Mutations in an antibody Fv modelled against InvB

The target was the type III secretion apparatus protein InvB: MHYNIAERLRKTLSNMGYPVESSQFDAHSTIEISFTNIPSLYFSVIDDRLWLWSALDWMDSSTFTSWGAELWEELQAALCWVVTGQPVLGQGSEGYELKALVDDHCFDEESRLEELLEGFYVLCVRLSDRFSQSR

The starting antibody Fv, numbered sequentially along each chain, was: VH: QVQLQQPGAELVKPGASVKLSCKASGYTHVLYSMNWVKQRPGQGLEWIGNIFSPFGVTNYNERFKSKATLTVDTSSSTAYMQLSSLTSDDSAVYYCARRDINYGTLAYWGQGTLVTVSA VL: EIVMTQAAPSVPVTPGESVSISCRSSKSATDSDGYTYLYWFLQRPGQSPQLLIYRGSNRFSGVPDRFSGSGSGTAFTLRISRVEAEDVGVYYCLQSESGRYTFGAGTKLELK

The two are predicted to dock like this:
């Protein structure tokens, strides 16, 4: 259920040492994890499913003209605890997004969310480092 | 072979501040919680707080919220704890300890820094 | 606020004996998610604490099988079979909750 997913996420993030207040935690909330040098990461519950995503504000169509093959290569890396095993890069109504549908079993063990979050974060950093500066 | 390196001792005067360092090496994970623990001579262990790297988000034991300030420098893999308005009650060994993803707890410890507050 | 109680501040022991060290918590460390957020540490004289037991009963890497953890809810036990001279030190239980840690006051294991 919405409530169960959101509560499991809050608990797991808190256990990792990232405090999330329970009063801010409902089934329709988006949790932002802020960084100083890459776009923020977000967790959103949509249709009883958990998404991990980031807005890639540095990306535009020229990124693909200049770096399309290299970008494709980076996106082939496996990502643990994602339904498809890989993130999806797409253009939404607000711009380009990197998105991952979180596997339901991500919360079966304490470490799985940490593995997912680390893999996703490292990919976001690598994309930004490799492709945003050469524009 | 995760290692946490802390200076052995700091001698400071009452009312001053001190900034303790904890340099990490041998760990490949980017996301981690660095924790700080106080131990007065002959006494037990007391958790001070953590900082979640690289975000810089902190969580404090309420008893230390006005005493300790945690920061991290990700470029040098070094975590810091500043202790302010030092008194004799602050004389203790201060450990940094890192939560490990696989064990869910403080699996790796520094050797501790002995802080002595004396007039 | 979690309060961790180790009722025995010291336990004298003869090498070769078995001993048990108790820990009680004011709040259950056994959660509905199937995890036990209770841990055991040893601090040998002049050393940093070292992890012995995680999640109630699992031995940390390199910990001899003569150490075992048991218990659930609010009551936990560390058992040391066939105590050796190198086992002397202070044993702490630790409970975690939402990334916060609370230590017991410690139980000192001393040779007779």
């Amino acid at each position: 259920m919405h409530y169960n997913i959101a509560e499991r996420l809050r608990k797991t993030l808190s256990n990792m040492g990232y405090p999330v207040e329970s009063s801010q935690f409902d089934a329709h909330s988006t949790i932002e994890i802020s960084f100083t040098n890459i776009p923020s990461l977000y967790f959103s519950v949509i249709d009883d499913r958990l998404w991990l995503w980031s807005a890639l504000d540095w990306m535009d169509s020229s990124t693909f003209t200049s770096w399309g093959a290299e970008l494709w290569e980076e996106l082939q890396a496996a990502l643990c605890w994602v339904v498809t095993g890989q993130p999806v890069l797409g253009q939404g109504s607000e711009g380009y997004e990197l998105k991952a549908l979180v596997d339901d079993h991500c919360f079966d063990e304490e470490s799985r969310l940490e593995e997912l979050l680390e893999g996703f974060y490292v990919l976001c950093v690598r994309l930004s480092d490799r492709f945003s500066q050469s524009r | 072979q995760v290692q946490l390196q802390q200076p052995g001792a700091e001698l400071v005067k009452p009312g001053a501040s001190v900034k303790l360092s904890c340099k990490a090496s041998g760990y490949t994970h980017v996301l981690y919680s660095m924790n700080w623990v106080k131990q007065r001579p002959g006494q037990g262990l007391e958790w001070i707080g953590n900082i979640f790297s690289p975000f810089g988000v902190t969580n404090y034991n309420e008893r230390f919220k006005s005493k300790a300030t945690l920061t991290v420098d990700t470029s040098s893999s070094t975590a810091y704890m500043q202790l302010s308005s030092l008194t004799s009650d602050d004389s203790a060994v201060y450990y940094c300890a890192r939560r490990d993803i696989n064990y869910g707890t403080l699996a790796y410890w520094g050797q501790g820094t002995l802080v002595t507050v004396s007039a | 606020e979690i309060v961790m109680t180790q009722a025995a501040p010291s336990v004298p022991v003869t090498p070769g004996e078995s001993v048990s060290i108790s820990c009680r918590s004011s709040k259950s460390a056994t959660d509905s998610d199937g995890y036990t957020y209770l841990y055991w540490f040893l601090q040998r004289p002049g050393q940093s604490p070292q992890l012995l037991i995680y999640r109630g009963s699992n031995r940390f890497s390199g910990v001899p099988d003569r150490f075992s953890g048991s218990g659930s809810g609010t009551a936990f036990t560390l058992r040391i079979s066939r105590v050796e001279a190198e086992d002397v030190g202070v044993y702490y239980c630790l409970q975690s909750e939402s990334g916060r840690y609370t230590f017991g006051a410690g139980t000192k294991l001393e040779l007779k």

All structures and effects on binding were computed from models of the interface, not measured.

In round 1, heavy Thr58His was predicted to weaken binding sharply. Thr58, in CDR-H2, had only grazed target Pro19, and the variant could not be placed reliably on the target. So marginal a contact did not explain the loss, and the starting sequence remained the working design.

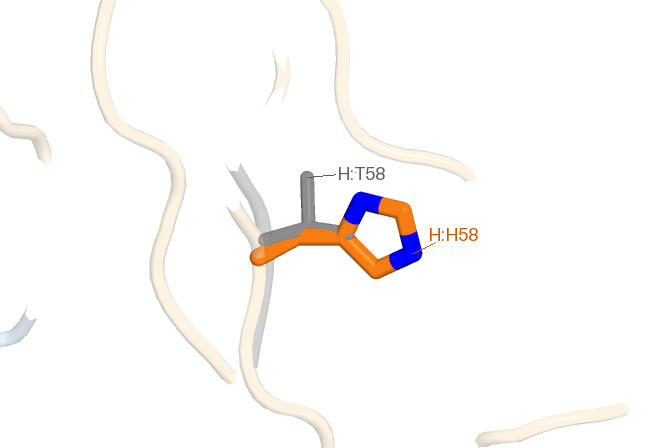
Heavy Thr58His laid onto the earlier pose, with the old side chain gray, the new one orange and no target residue (blue in other close-ups) near enough to draw. In every panel, a dashed line is a polar contact in that particular model; the discussion ignores those that don't recur across predictions.

Round 2 tested light Tyr35Arg/Tyr37Lys in CDR-L1, and predicted binding was greatly reduced. Tyr35 had rested against target Glu109 and Glu110 and hydrogen-bonded to the Glu110 backbone, while Tyr37 had bonded to target Asn15. Lys37 formed a salt bridge with Glu110, but Arg35, though bonded to the backbone of target Phe107 and Asp108, lay near the like charge of target Arg8. Repulsion and lost aromatic packing may both have contributed. The pair was discarded.

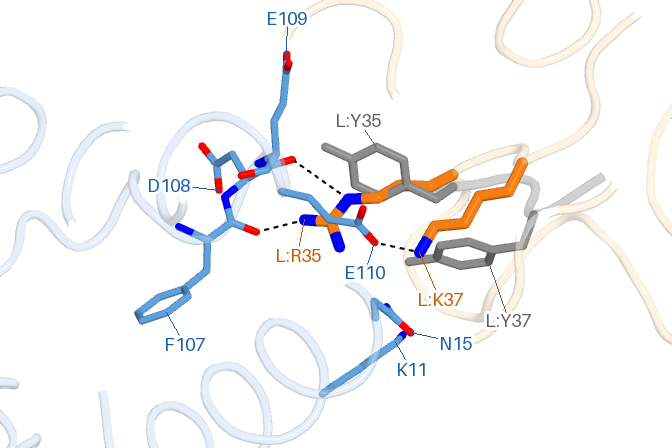
Light Tyr35Arg/Tyr37Lys with target Lys11, Asn15 and Phe107 to Glu110.

With light Asp31Gly in round 3, the modelled interaction got much weaker. Asp31, in CDR-L1, had formed a salt bridge with Lys11 on a target helix. Glycine has no side chain to pair with that charge and also loosens the backbone, which may be why no dependable binding mode emerged. Asp31 was kept.

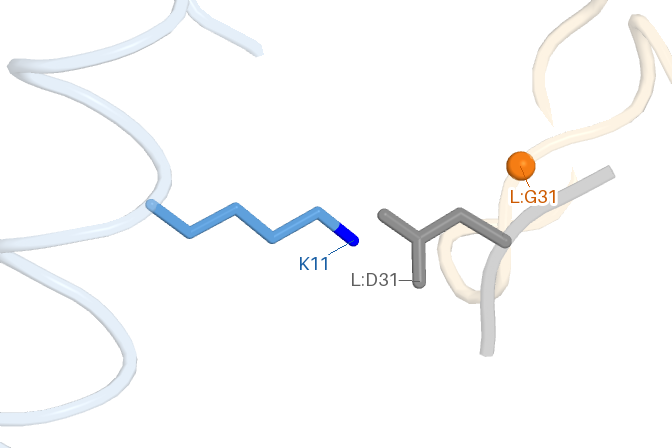
Light Asp31Gly with target Lys11.

Heavy Arg99Thr, in round 4, also caused a large drop in predicted binding. From CDR-H3, Arg99 had formed salt bridges with target Glu110 and Glu114, bonded to the Asn15 backbone and lain against Met16. The variant's position on the target was uncertain, probably because short, neutral threonine could supply neither the reach nor the charge. It was not retained.

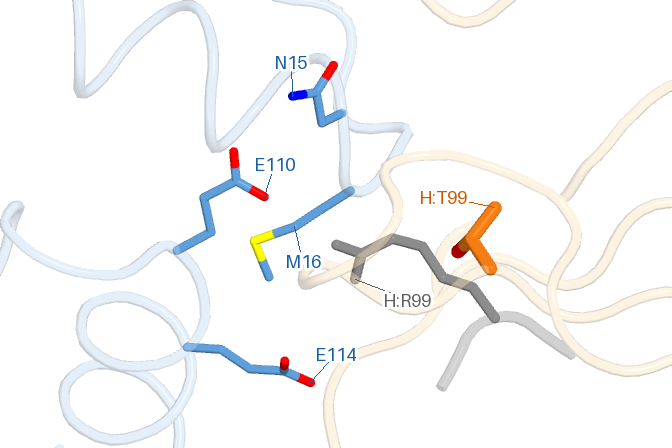
Heavy Arg99Thr with target Asn15, Met16, Glu110 and Glu114.

Round 5 introduced light Tyr35His alone, which was predicted to weaken binding substantially. Histidine merely brushed target Asp108, giving up the tyrosine's packing and hydrogen bond at the Glu109–Glu110 loop. Heavy Asn50, Val57 and Arg99 lost contacts too. A smaller aromatic ring was apparently not enough here, and Tyr35 stayed.

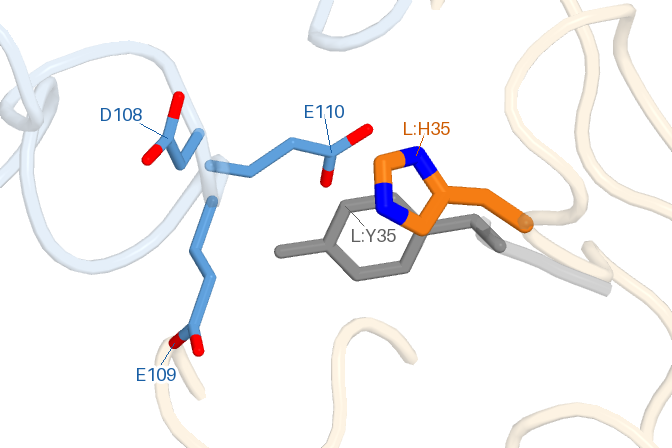
Light Tyr35His with target Asp108, Glu109 and Glu110.

In round 6, light Asp31Trp/Gly99His left predicted binding far below that of the working design, and the complex could not be modelled with confidence. Trp31 removed the charge that had paired with target Lys11. His99 added bulk in CDR-L3, where glycine had made a backbone-to-backbone hydrogen bond with target Ser14. Either could have been responsible, and both were dropped.

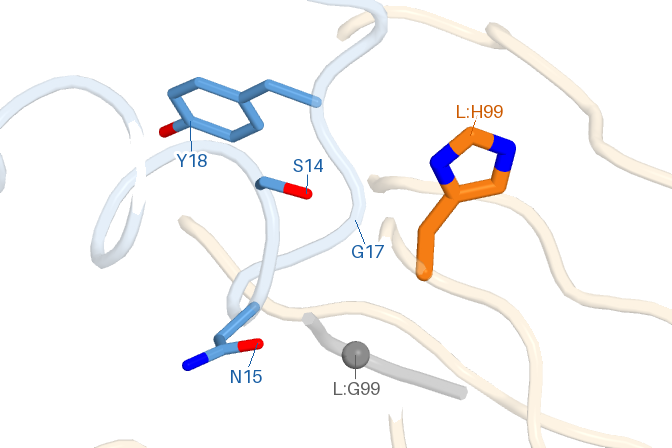
Light Gly99His with target Ser14, Asn15, Gly17 and Tyr18.

The modelled interaction got much weaker with heavy Leu31Ser in round 7. Leu31, in CDR-H1, had nestled against Leu117, Glu118 and Tyr121 on a target helix, with its backbone bonded to Glu118. The serine variant found no reliable placement, suggesting that this largely nonpolar patch needed more than a small polar side chain.

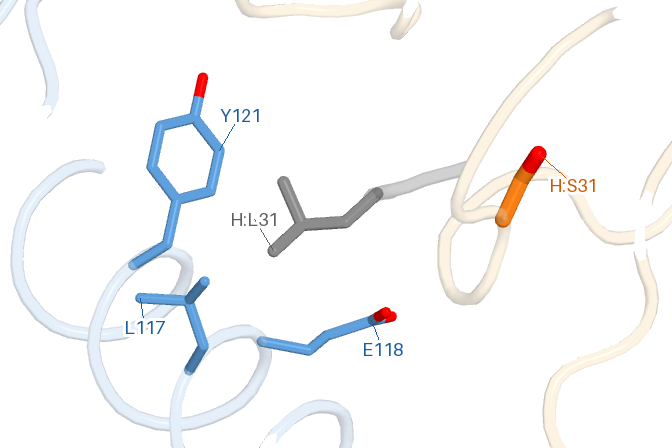
Heavy Leu31Ser laid onto the earlier pose, with target Leu117, Glu118 and Tyr121.

Round 8 tried heavy Leu31Gln, and predicted binding again fell steeply. No trustworthy arrangement of the complex was obtained. Glutamine is close to leucine in size but ends in a polar amide, so the two substitutions together pointed to a need for hydrophobic character as well as bulk. Leu31 was kept.

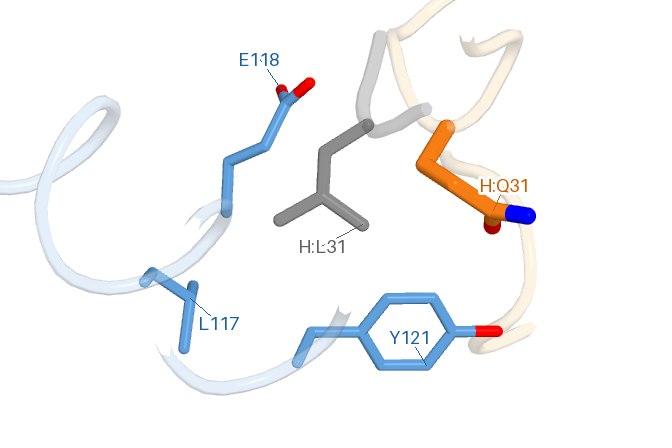
Heavy Leu31Gln laid onto the earlier pose, with target Leu117, Glu118 and Tyr121.

In round 9, heavy Phe52Ser was predicted to strengthen binding. The CDR-H2 phenylalanine had covered target Met16, Gly17 and Tyr18, whereas serine met only Gly17. However, heavy Phe55 now reached Met16, heavy Pro54 reached target Phe35, and light Asp31 gained a salt bridge with target Arg8, although some other contacts were lost. Removing the rigid ring may have let its neighbours settle more favorably. This variant became the working design.

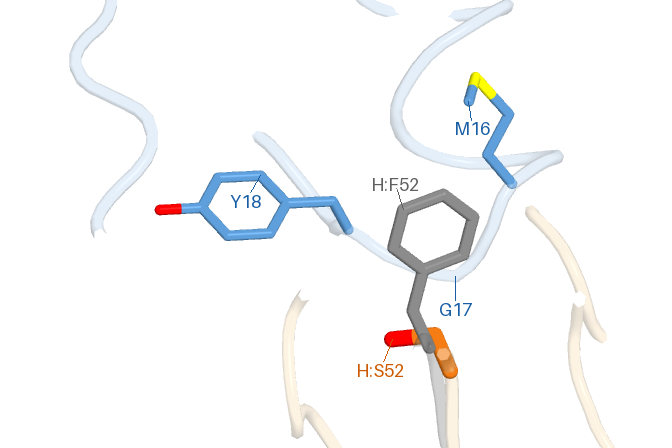
Heavy Phe52Ser with target Met16, Gly17 and Tyr18.

Light Asp33Tyr, in round 10, greatly reduced predicted binding. Asp33 in CDR-L1 had paired with target Lys11 at the start, but formed a salt bridge with Arg8 in the working design. Tyrosine still lay against Arg8 without the complementary charge, and light Tyr37 and Ser98 lost hydrogen bonds to the target. Packing seemed a poor substitute for an acid beside this basic patch, and Asp33 was retained.

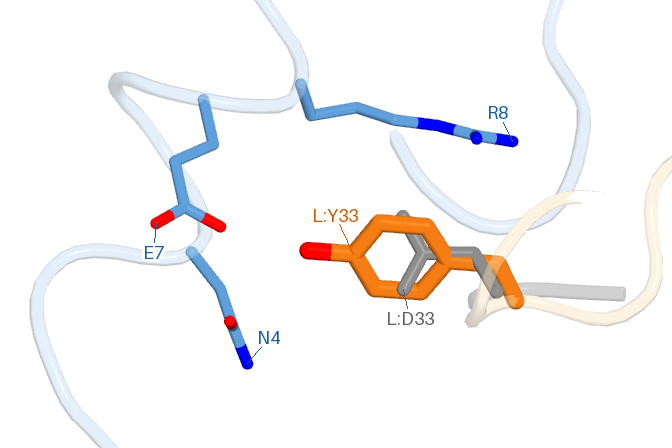
Light Asp33Tyr with target Asn4, Glu7 and Arg8.

Round 11 combined heavy Pro54His/Ile101Trp, and the modelled interaction got stronger. In CDR-H2, Pro54 had contacted target Phe35 and Tyr121. His54 kept the Tyr121 contact and added a backbone-to-backbone hydrogen bond with target Thr36, to which heavy Ser53 also bonded. In CDR-H3, Trp101 lay on target Glu114 and Glu115, as isoleucine had. Replacing proline frees a backbone NH, and tryptophan offers a broader surface, but neither mutation was tested alone. Both were carried forward.

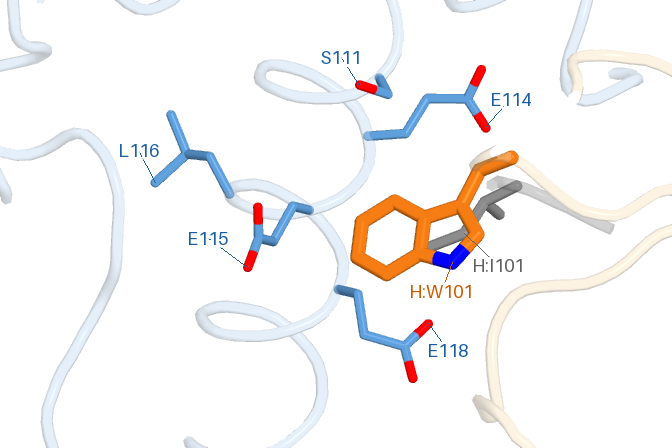
Heavy Ile101Trp with target Ser111, Glu114, Glu115, Leu116 and Glu118.

Predicted binding was much reduced by heavy Val57Ile in round 12. Val57 in CDR-H2 had skimmed the target's Gly17–Pro19 loop, and isoleucine pressed more closely on Tyr18 and Pro19. Meanwhile, heavy Leu31 lost contact with target Met16, and heavy Ser53 lost its bond to Thr36. The extra carbon may have shifted the binder, though the contacts did not account for so large an effect. Val57 stayed.

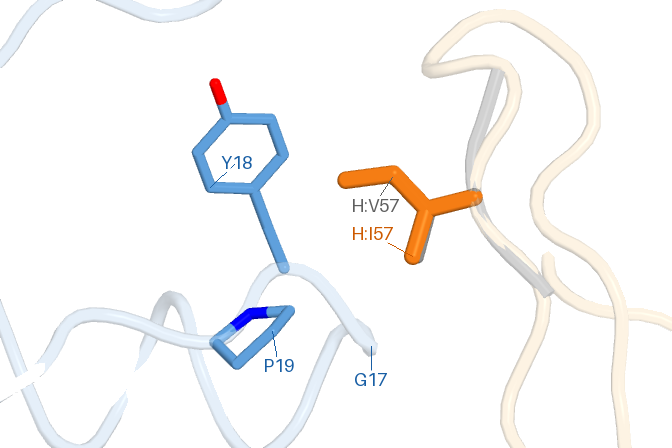
Heavy Val57Ile with target Gly17, Tyr18 and Pro19.

In round 13, heavy Phe55Ile/Arg99His was predicted to weaken binding severely. Phe55 in CDR-H2 had filled a hydrophobic patch formed by target Met16, Tyr18, Ile33 and Phe35, and isoleucine no longer reached Met16. His99 only grazed target Asn15, losing the arginine's bond to that residue's backbone and its salt bridge with Glu114. This agreed with round 4 on the value of Arg99, but left the cost of Ile55 unknown. Neither was adopted.

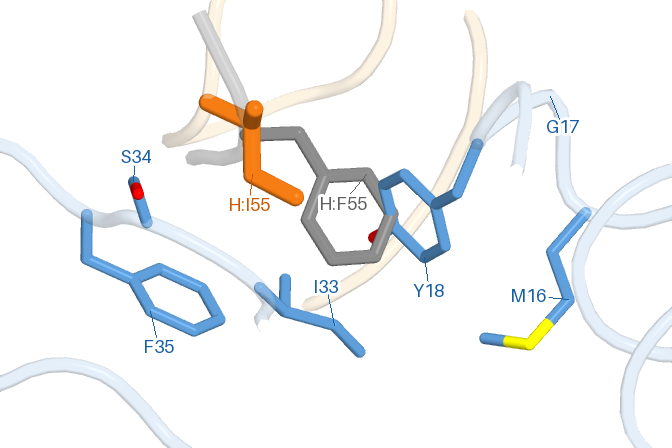
Heavy Phe55Ile with target Met16 to Tyr18 and Ile33 to Phe35.

Round 14 paired heavy Gly56Tyr with light Tyr35Glu, and the modelled interaction got far weaker. Gly56 in CDR-H2 had lightly touched target Thr36, while tyrosine there made no lasting contact. Light Glu35 just reached target Asp108, losing the packing on Glu109 and Glu110 and the bonds to the Phe107 and Glu110 backbone. An acid probably suited this acidic loop poorly, though its effect was not isolated. The pair was set aside.

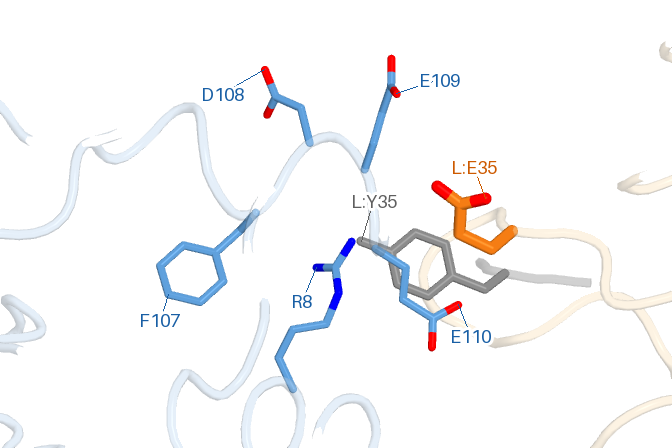
Light Tyr35Glu with target Arg8 and Phe107 to Glu110.

Light Asp33Asn in round 15 produced a large fall in predicted binding, with no well-defined complex. Asparagine preserves the shape of aspartate but removes its charge. Although Asp33 by then only rested against target Arg8, without a salt bridge, this result and round 10 both suggested that negative charge mattered near Arg8 and Lys11. Asp33 was kept.

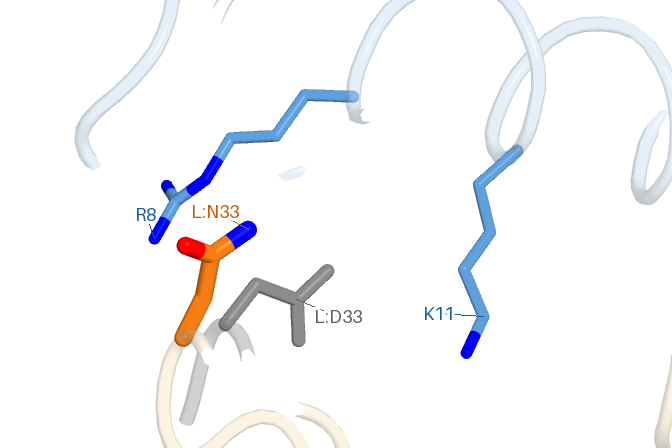
Light Asp33Asn laid onto the earlier pose, with target Arg8 and Lys11.

In round 16, heavy Gly56Ile with light Arg55Thr reduced predicted binding. Ile56 made new contacts along target Ser34, Phe35 and Thr36, where glycine had hardly touched. Thr55 in CDR-L2, however, lost the arginine's salt bridge with target Glu110, and heavy Ser53 and Arg99 lost hydrogen bonds. The added packing apparently did not offset these losses, and the working design was unchanged.

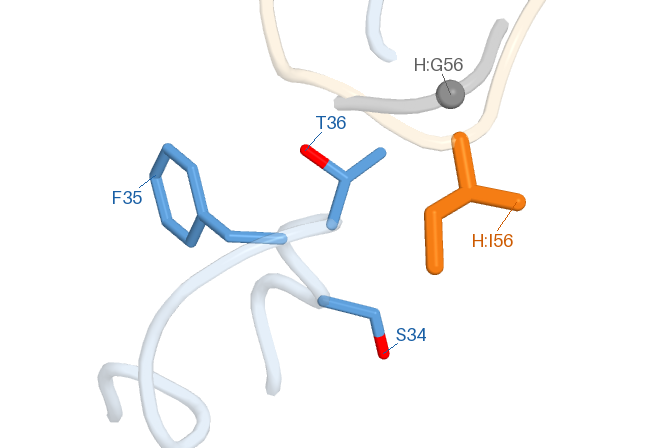
Heavy Gly56Ile with target Ser34, Phe35 and Thr36.

Round 17 tested heavy Ser52Leu, and predicted binding was improved. Serine had only slight contact with target Met16, whereas leucine lay against Gly17 and Tyr18. Heavy Leu31 traded target Met16 for Phe35, and light Tyr37 bonded to Asn15 again, while heavy Ser53 and Arg99 lost hydrogen bonds. Leucine may have restored packing without the bulk and rigidity of the original phenylalanine. It was carried forward.

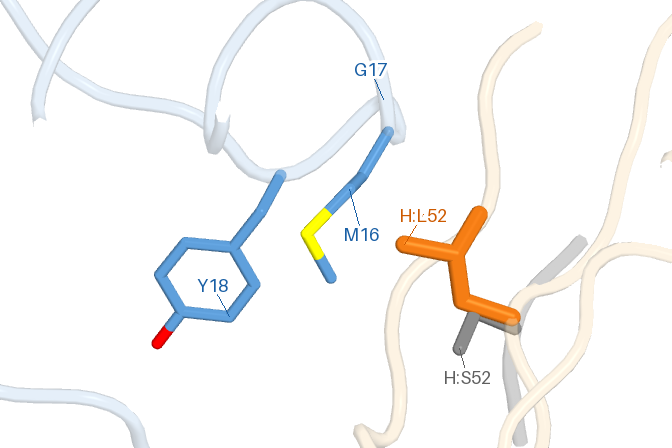
Heavy Ser52Leu with target Met16, Gly17 and Tyr18.

This was the best design overall, differing from the start by heavy Phe52Leu/Pro54His/Ile101Trp. Its interface was modelled with confidence, and its predicted binding was greatly improved over the start. Its sequence was: VH: QVQLQQPGAELVKPGASVKLSCKASGYTHVLYSMNWVKQRPGQGLEWIGNILSHFGVTNYNERFKSKATLTVDTSSSTAYMQLSSLTSDDSAVYYCARRDWNYGTLAYWGQGTLVTVSA VL: EIVMTQAAPSVPVTPGESVSISCRSSKSATDSDGYTYLYWFLQRPGQSPQLLIYRGSNRFSGVPDRFSGSGSGTAFTLRISRVEAEDVGVYYCLQSESGRYTFGAGTKLELK

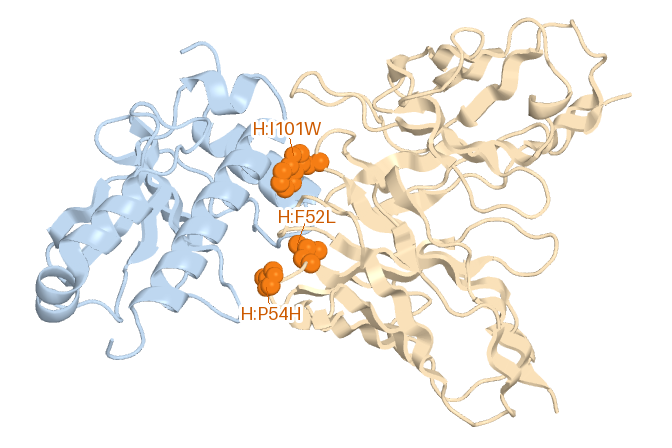
The whole final complex, with the target pale blue, the binder pale orange and the side chains that differ from the start as orange spheres.

On InvB, the predictions favored hydrophobic packing from the heavy chain, supported by matched charges. Heavy Leu31 covered target Phe35, Leu117 and Tyr121, heavy Phe55 filled the patch around Met16, Tyr18, Ile33 and Phe35, and heavy Leu52 and Val57 fitted the Gly17–Pro19 loop. Heavy His54, bonded to target Thr36 and Tyr121, and Trp101, spread across Ser111, Glu114, Glu115 and Glu118, were favored as a pair. Target Arg8 and Lys11 called for acids at light 31 and 33, and target Glu114 for a long, basic side chain at heavy 99. Light Arg55 paired with target Glu110, light Tyr35 lay along Glu109 and Glu110, and light Tyr37 bonded to Asn15.

The predictions argued against polar residues at heavy 31, removing those charges, replacing light Tyr35, and enlarging heavy Val57 or Thr58. Changes to heavy Phe55 and Gly56 and to light Tyr37, Arg55 and Gly99 fared poorly too, but were tested only in pairs. More contact at one position was not enough, and was best judged alongside what the rest of the interface lost.